The target is a COG4315 family predicted lipoprotein from Actinomycetes, possibly a single domain of it.

Target sequence: MATSKLGKVIVDAKGMTVYYFTPDTAGSGKSACSGKCLTAWPAVVPSATVPTATGVSAKLGAITRDDGTKQATVDGRPVYTFAFDKAPGDVTGQGDKGVWWVISPDGAQIGG

Starting minibinder: SNEEEARMDRLIENLMKQLIALRKEPKSKEAKALFEELKKMVRNDDYTAKQKVEAHAEIKRKLAKLRELIRNQ

Co-folded model of the target and the binder:
Amino acid sequence: MATSKLGKVIVDAKGMTVYYFTPDTAGSGKSACSGKCLTAWPAVVPSATVPTATGVSAKLGAITRDDGTKQATVDGRPVYTFAFDKAPGDVTGQGDKGVWWVISPDGAQIGG
Amino acid sequence: SNEEEARMDRLIENLMKQLIALRKEPKSKEAKALFEELKKMVRNDDYTAKQKVEAHAEIKRKLAKLRELIRNQ
């Protein structure tokens, strides 16, 4: 995890902020974000290395998307980065359209 | 038509990709404001079919203006 204006948040391997998408159903094995949605909100690629695994108590996993590619999950929910976040520490996707929210190290959605 | 609307969606998505790919940051107040406006325009999911045609033209024009402002800073 990393510290942001919103507190400690889960980040990807490059330190970029990771988000939930509220239309996704935890544990469904499916992502509701495809096409243009993925262009703005790239799926996080699963990694054996978690950049903030220390202090992260949420359950990390993966799904296989309909096109065969893999996407990381946090507590069974698919996770994404935001294409307009340009640097580690950016949280500019927070609250976007009321359905995009950053994640605390324990897997809790922050906001919404 | 549904085919024209799908084409407009793809064209706007390509403009969003171009905006995401900008390597130089806007520095002037005008360039920063235009960048923020463009982010809102490319991410808007509420366009009607007619509005998509108009939005595509406007996003294209404003992106060209943003590139010029960035080139001149």
């Amino acid at each position: 995890m990393a510290t942001s204006k919103l507190g400690k948040v889960i980040v990807d391997a490059k330190g970029m902020t990771v988000y939930y998408f509220t239309p996704d159903t935890a544990g469904s094995g499916k992502s509701a974000c495809s096409g243009k949605c993925l262009t703005a909100w790239p799926a996080v690629v699963p990694s054996a290395t978690v950049p903030t695994a220390t202090g992260v108590s949420a359950k990390l996993g993966a799904i296989t998307r309909d096109d065969g590619t893999k996407q990381a999950t946090v507590d069974g929910r698919p996770v994404y980065t935001f294409a307009f976040d340009k640097a580690p520490g950016d949280v500019t996707g927070q609250g976007d359209k009321g359905v995009w929210w950053v994640i605390s190290p324990d897997g809790a959605q922050i906001g919404g | 038509s549904n085919e024209e609307e799908a084409r407009m969606d793809r064209l706007i998505e390509n403009l969003m990709k171009q905006l995401i790919a900008l390597r130089k940051e806007p520095k002037s107040k005008e360039a920063k404001a235009l960048f923020e406006e463009l982010k809102k325009m490319v991410r808007n999911d509420d366009y009607t079919a007619k509005q998509k045609v108009e939005a595509h033209a406007e996003i294209k024009r404003k992106l060209a203006k943003l590139r010029e402002l960035i080139r001149n800073q």

All structures and binding outcomes here are computational predictions, not measurements.

## Design 1: V42I

V42, in the binder's second helix, forms a backbone hydrogen bond with target K36. Should V42I be made, recognition of the target is predicted to deteriorate, so the starting design remains the incumbent. I42 keeps the bond, and the contacts do not explain the loss.

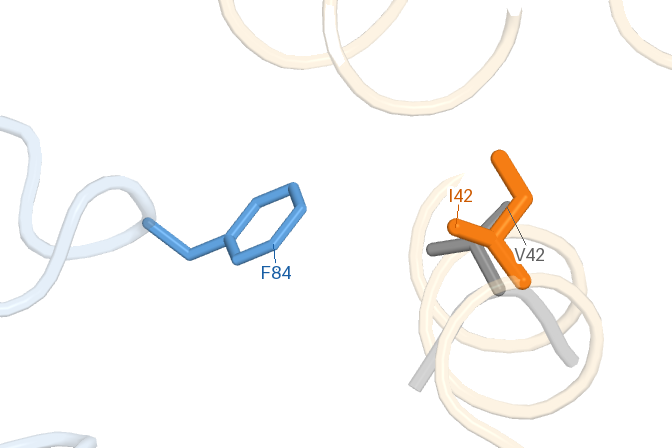
V42I near target F84, with the old side chain in gray, the new one in orange and target residues in blue. Only one of the repeated predictions is pictured each time, with dashes for its possible hydrogen bonds; a bond that most other predictions lack is treated as absent in the text.

## Design 2: E25L/L38I/Q51E

Loop residue E25, second-helix L38 and third-helix Q51 all lack stable contact with the target. The predicted effect of E25L/L38I/Q51E on binding is positive, and this design becomes the incumbent. L25 rests against target K86, while I38 and E51 form no lasting contacts. Leucine may suit the aliphatic stem of that lysine, though no edit is isolated.

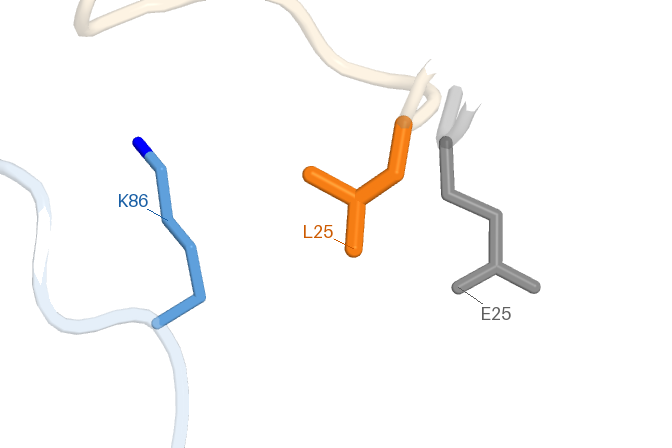
E25L beside target K86.

## Design 3: M16E/I20E/N44W

In the binder's first helix, M16 touches target K36, T39, A40 and F84, and I20 touches T39, A83 and F84. Loop residue N44 has a backbone hydrogen bond with target K36. In simulations of the complex, the M16E/I20E/N44W variant binds far less favorably than the incumbent. No reliable binding mode emerges. Burying carboxylates against a largely nonpolar patch is probably costly, and the tryptophan may contribute.

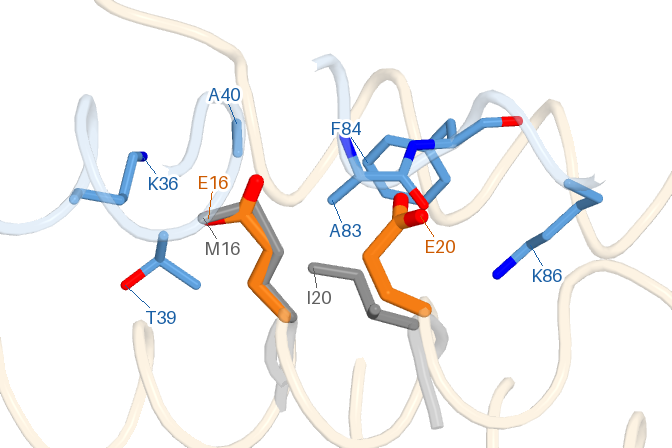
M16E and I20E overlaid on the earlier pose, with target K36, T39, A40, A83, F84 and K86.

## Design 4: K17Y/F35A/K39E

First-helix K17 contacts target T39, while second-helix F35 and K39 lie against target F84. Adding K17Y/F35A/K39E to the binder should make predicted binding much weaker. The pose shifts: Y17 meets target K36 and T39, and E39 keeps F84 and pairs with K86, but A35 and E13 lose their hold on the target. The new salt bridge apparently cannot offset the lost aromatic and polar contacts.

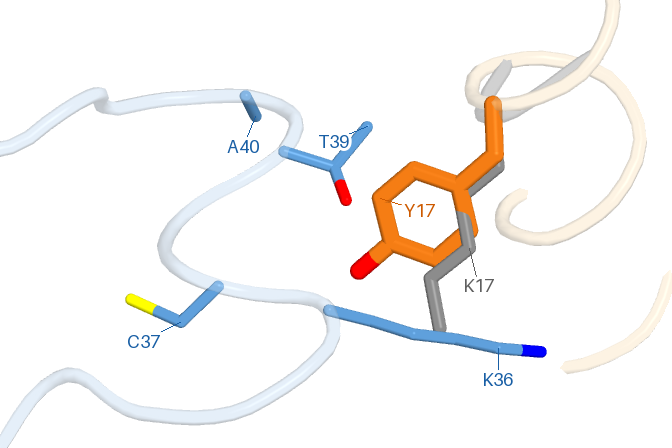
K17Y with target K36, C37, T39 and A40, the old binder overlaid on the new pose.

## Design 5: K29A

K29, in the binder's second helix, has no persistent target contact. Should K29A be made, recognition is expected to improve, and the edit is carried forward. A29 is also off the interface, but binder R23 gains a hydrogen bond to the backbone of target A83, while L25 leaves K86. The benefit is presumably indirect, perhaps through alanine's preference for helices.

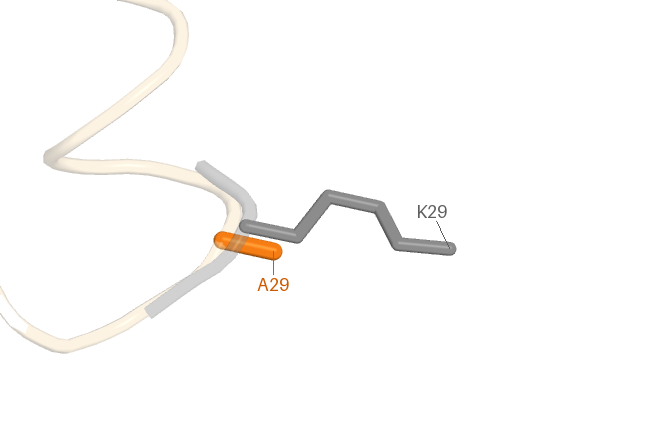
K29A, with no target residue close enough to be drawn.

## Design 6: I12F/M16Y/V42F

First-helix I12 grazes target K36, binder M16 spans target K36, T39, A40 and F84, and V42 bonds to K36 through the backbone. The computed effect of I12F/M16Y/V42F on binding is strongly negative. The binder cannot be placed with confidence. Three added rings may crowd the surface around target K36.

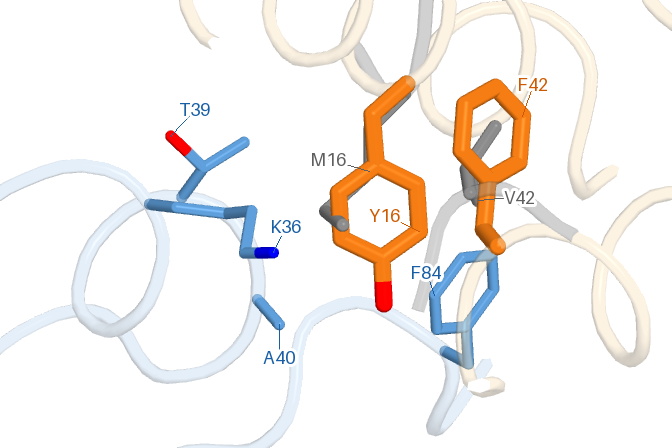
M16Y and V42F with target K36, T39, A40 and F84.

## Design 7: E13W/L19W/D45Y

First-helix E13 touches target K36 and hydrogen-bonds to T39, and L19 lies against target F84. Loop residue D45 forms salt bridges with target K36 and K97. In simulations, the E13W/L19W/D45Y variant binds much less favorably than the incumbent. Its placement is uncertain. Added bulk and the removal of acids near the target's lysines are both plausible causes.

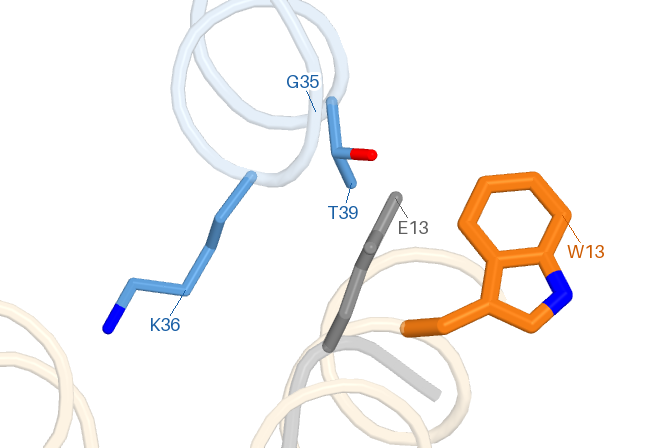
E13W overlaid on the earlier pose, with target G35, K36 and T39.

## Design 8: I20H/N44G/D45W

Binder I20 sits against target A83 and F84, N44 has its backbone bond to K36, and D45 pairs with K36 and K97. Adding I20H/N44G/D45W is expected to make binding far weaker. No dependable complex is obtained. Tryptophan cannot form the salt bridges, histidine is more polar than isoleucine, and glycine may loosen the loop, so any of them could be responsible.

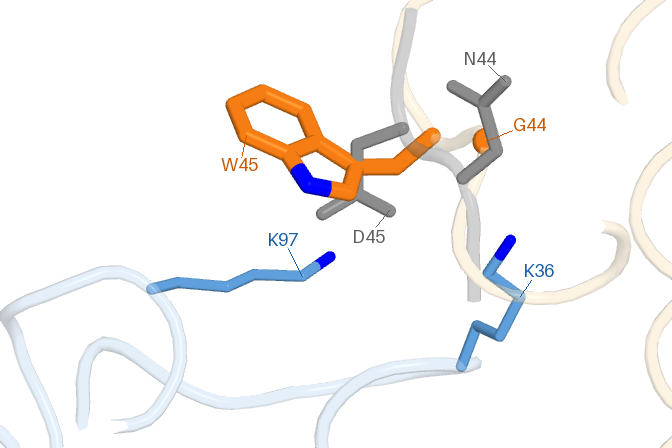
D45W and N44G overlaid on the earlier pose, with target K36 and K97.

## Design 9: E13P/K17R/K24R

Binder E13 contacts target K36 and T39, and K17 touches T39. Loop residue K24 lies along target K86 and hydrogen-bonds to its backbone. Should E13P/K17R/K24R be made, modelled recognition deteriorates sharply. P13 retains only K36, and R17 hydrogen-bonds to T39. R24 disengages and binder R23 loses its bond to target A83, although L25 returns to K86. Proline within the first helix is a likely liability, since it interrupts helical hydrogen bonding.

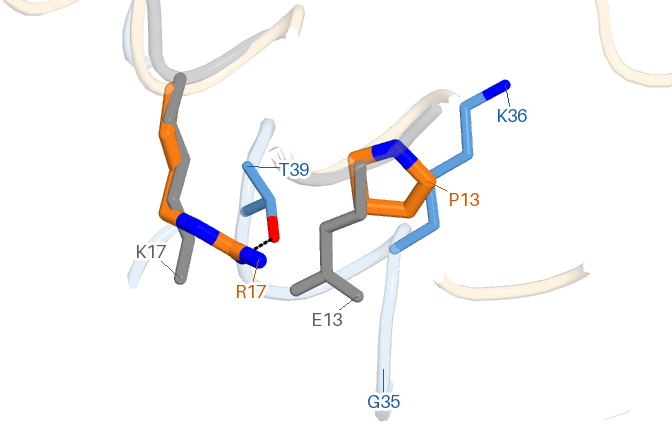
E13P and K17R with target G35, K36 and T39.

## Design 10: E13T/M16E/F35L

Binder E13 hydrogen-bonds to target T39 and touches K36, M16 covers K36, T39, A40 and F84, and F35 meets F84. The effect of E13T/M16E/F35L on predicted binding is markedly negative. T13 touches T39 without the hydrogen bond, and L35 falls away from the target. E16 gives up A40 and forms a salt bridge with K36, which loses its bonds to binder N44 and D45. The new acid may simply compete with the loop for that lysine.

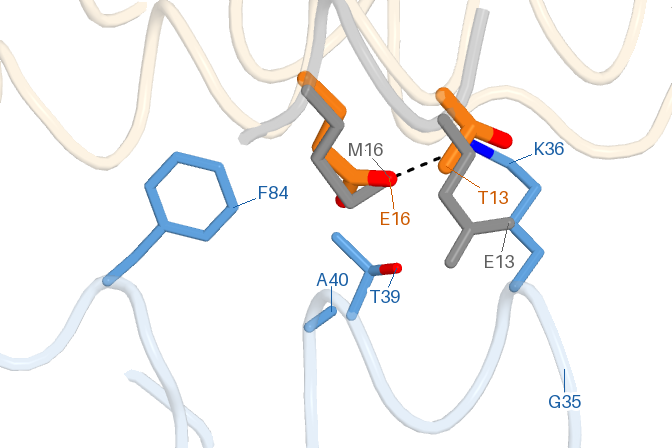
M16E and E13T with target G35, K36, T39, A40 and F84.

## Design 11: E13Q/F35T/R43E

Binder E13 engages target K36 and T39, and F35 touches F84. Second-helix R43 lies against target F82 and F84, pairs with D96, and has a backbone bond to the like-charged K97. In simulations, the E13Q/F35T/R43E variant binds far less favorably than the incumbent. The model finds no trustworthy arrangement. E43 could repel target D96, and T35 is probably too small to reach F84.

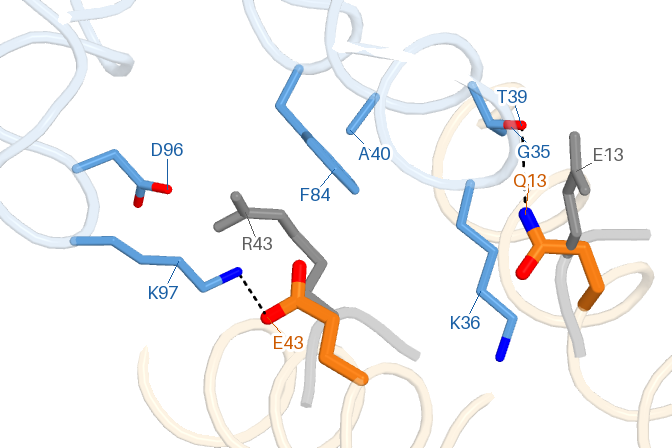
R43E and E13Q with target K36, T39, F84, D96 and K97.

## Design 12: M16E/R23E/K24R

Binder M16 contacts target K36, T39, A40 and F84. First-helix R23 touches F84 and bonds to the A83 backbone, and K24 bonds to the K86 backbone. Adding M16E/R23E/K24R should make computed binding much weaker. E16 again pairs with K36, which again releases binder N44 and D45, and E16 loses A40 and F84. E23 touches F84 and K86 without the A83 bond, and R24 detaches. The recurring pattern suggests that position 16 needs nonpolar coverage more than a charge.

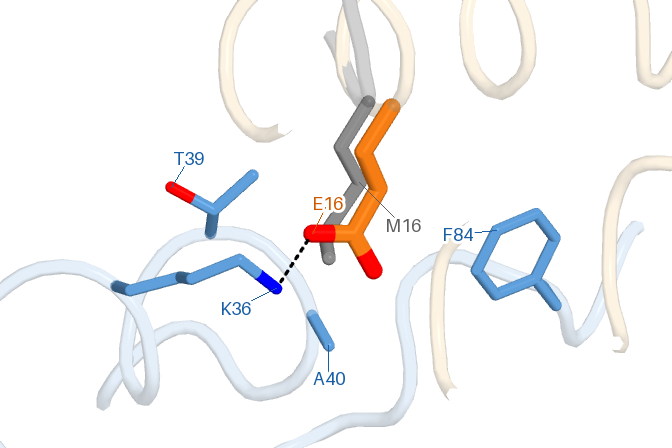
M16E with target K36, T39, A40 and F84.

## Design 13: R43Y

Binder R43 contacts target F82, F84, D96 and K97. Should R43Y be made, recognition is predicted to deteriorate greatly. Y43 touches target A40, W41, D96 and K97 and hydrogen-bonds to W41 and D96, but abandons both phenylalanines and the salt bridge. Binder R23 also loses its A83 bond, while L25 regains K86. A rigid ring may be unable to lie along target F84 as a flexible chain does.

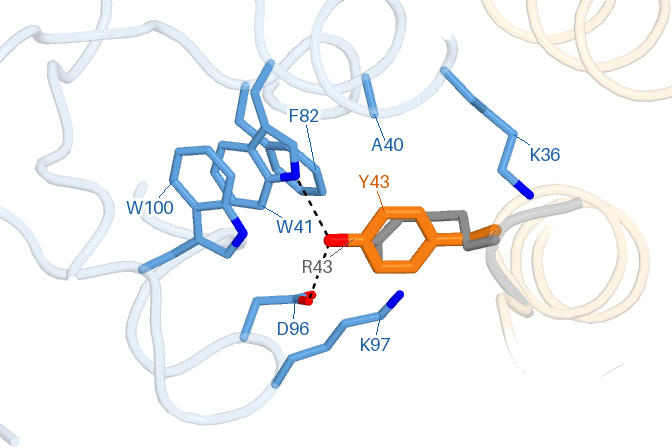
R43Y with target A40, W41, F82, D96 and K97.

## Design 14: E13D/K24R/R43K

Binder E13 hydrogen-bonds to target T39, K24 to the K86 backbone, and R43 pairs with D96 beside F82 and F84. The predicted effect of E13D/K24R/R43K is about neutral, and the incumbent stands. D13 and R24 preserve those hydrogen bonds. K43 keeps F84, D96 and K97, while binder K39 picks up F82. Conserving charge and the main contacts probably accounts for the tolerance.

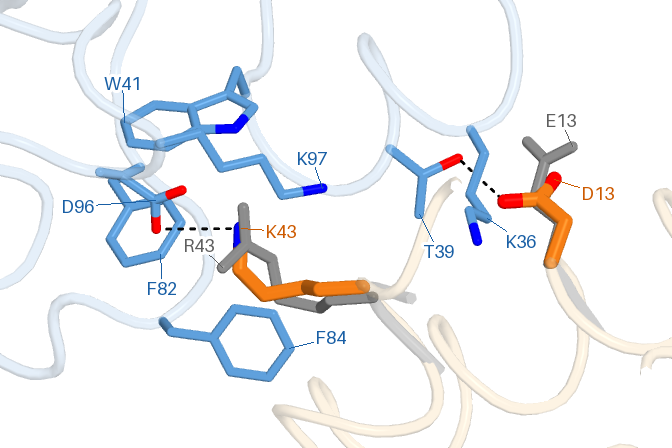
R43K and E13D with target K36, T39, F82, F84, D96 and K97.

## Design 15: K32Q/R43K/K65R

Second-helix K32 and third-helix K65 have no stable target contacts, whereas R43 meets target F82, F84, D96 and K97. In simulations, the K32Q/R43K/K65R variant binds about as favorably as the incumbent, which is retained. Q32 and R65 stay clear of the target, and K43 again keeps all but F82. Arginine itself thus seems dispensable here.

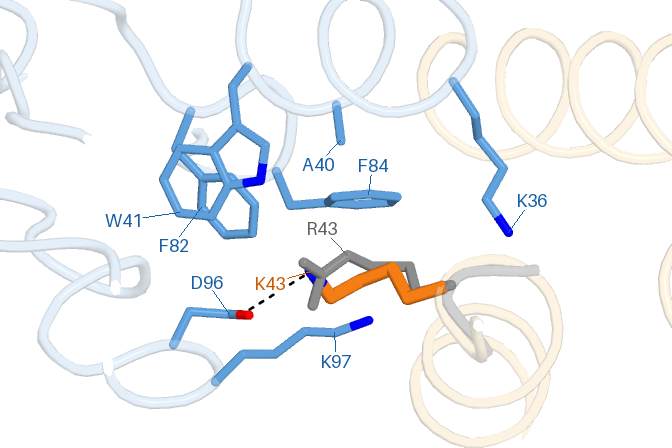
R43K with target F82, F84, D96 and K97.

## Design 16: R23Q/R43M/K60S

Binder R23 bonds to the target A83 backbone and touches F84. R43 lies against F82 and F84 and pairs with D96, close to the positive K97. Third-helix K60 has no lasting target contact. Adding R23Q/R43M/K60S is predicted to make binding tighter, giving a new incumbent. Q23 keeps the old contacts and adds K86, and S60 remains off the interface. M43 loses the salt bridge but keeps both phenylalanines and the K97 backbone bond, and adds A40. Methionine may preserve flexible nonpolar contact while relieving repulsion from K97, although the edits are not separated.

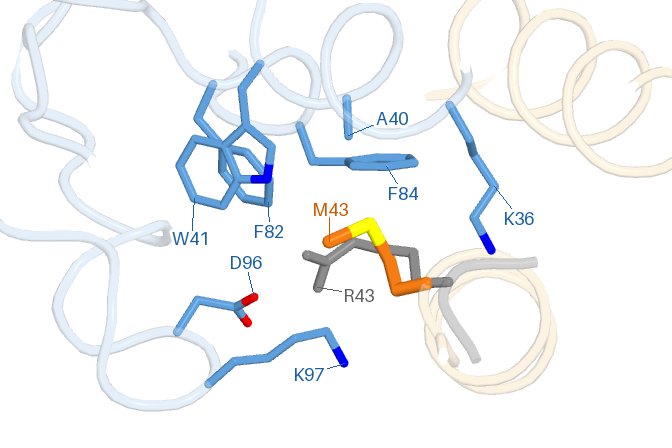
R43M with target A40, F82, F84, D96 and K97.

## The resulting binder and the target's preferences

Design 16 is the best overall and is predicted to bind far better than the start. It carries R23Q/E25L/K29A/L38I/R43M/Q51E/K60S.

Final sequence: SNEEEARMDRLIENLMKQLIALQKLPKSAEAKALFEEIKKMVMNDDYTAKEKVEAHAEISRKLAKLRELIRNQ

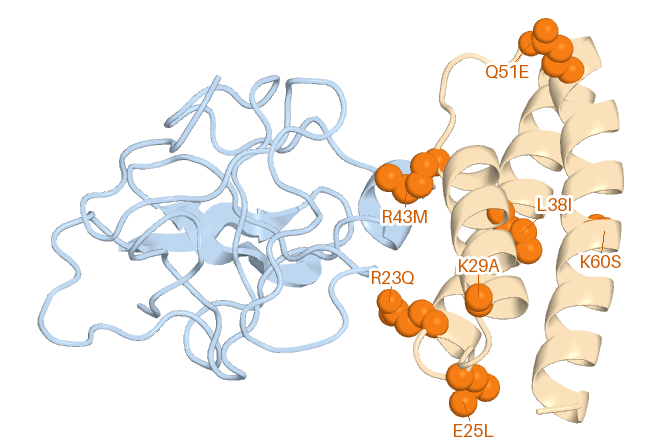
The final complex, with the target in pale blue, the binder in pale orange and side chains that differ from the start as orange spheres.

The predictions favor nonpolar cover for target F84 and its neighbors F82 and A83, supplied by binder L19, I20, F35, the stem of K39 and residue 43. Position 43 suits a long, flexible side chain such as methionine, arginine or lysine, and a salt bridge to target D96 appears optional. Binder M16 covers target K36, T39 and A40, with K17 also against T39.

Around this core, the predictions favor an acid at binder position 13 to hydrogen-bond with target T39, and D45 to pair with K36, supported by backbone bonds from V42 and N44. Hydrogen-bond donors at positions 23 and 24 engage the backbone of target A83 and K86. Alanine is favored at position 29, away from the interface.

The predictions disfavor isoleucine at 42 and tyrosine at 43. On the weaker evidence of combined edits, they also disfavor acids at 16, 20 or 43, proline at 13, smaller residues at 35, and added aromatic bulk around target K36.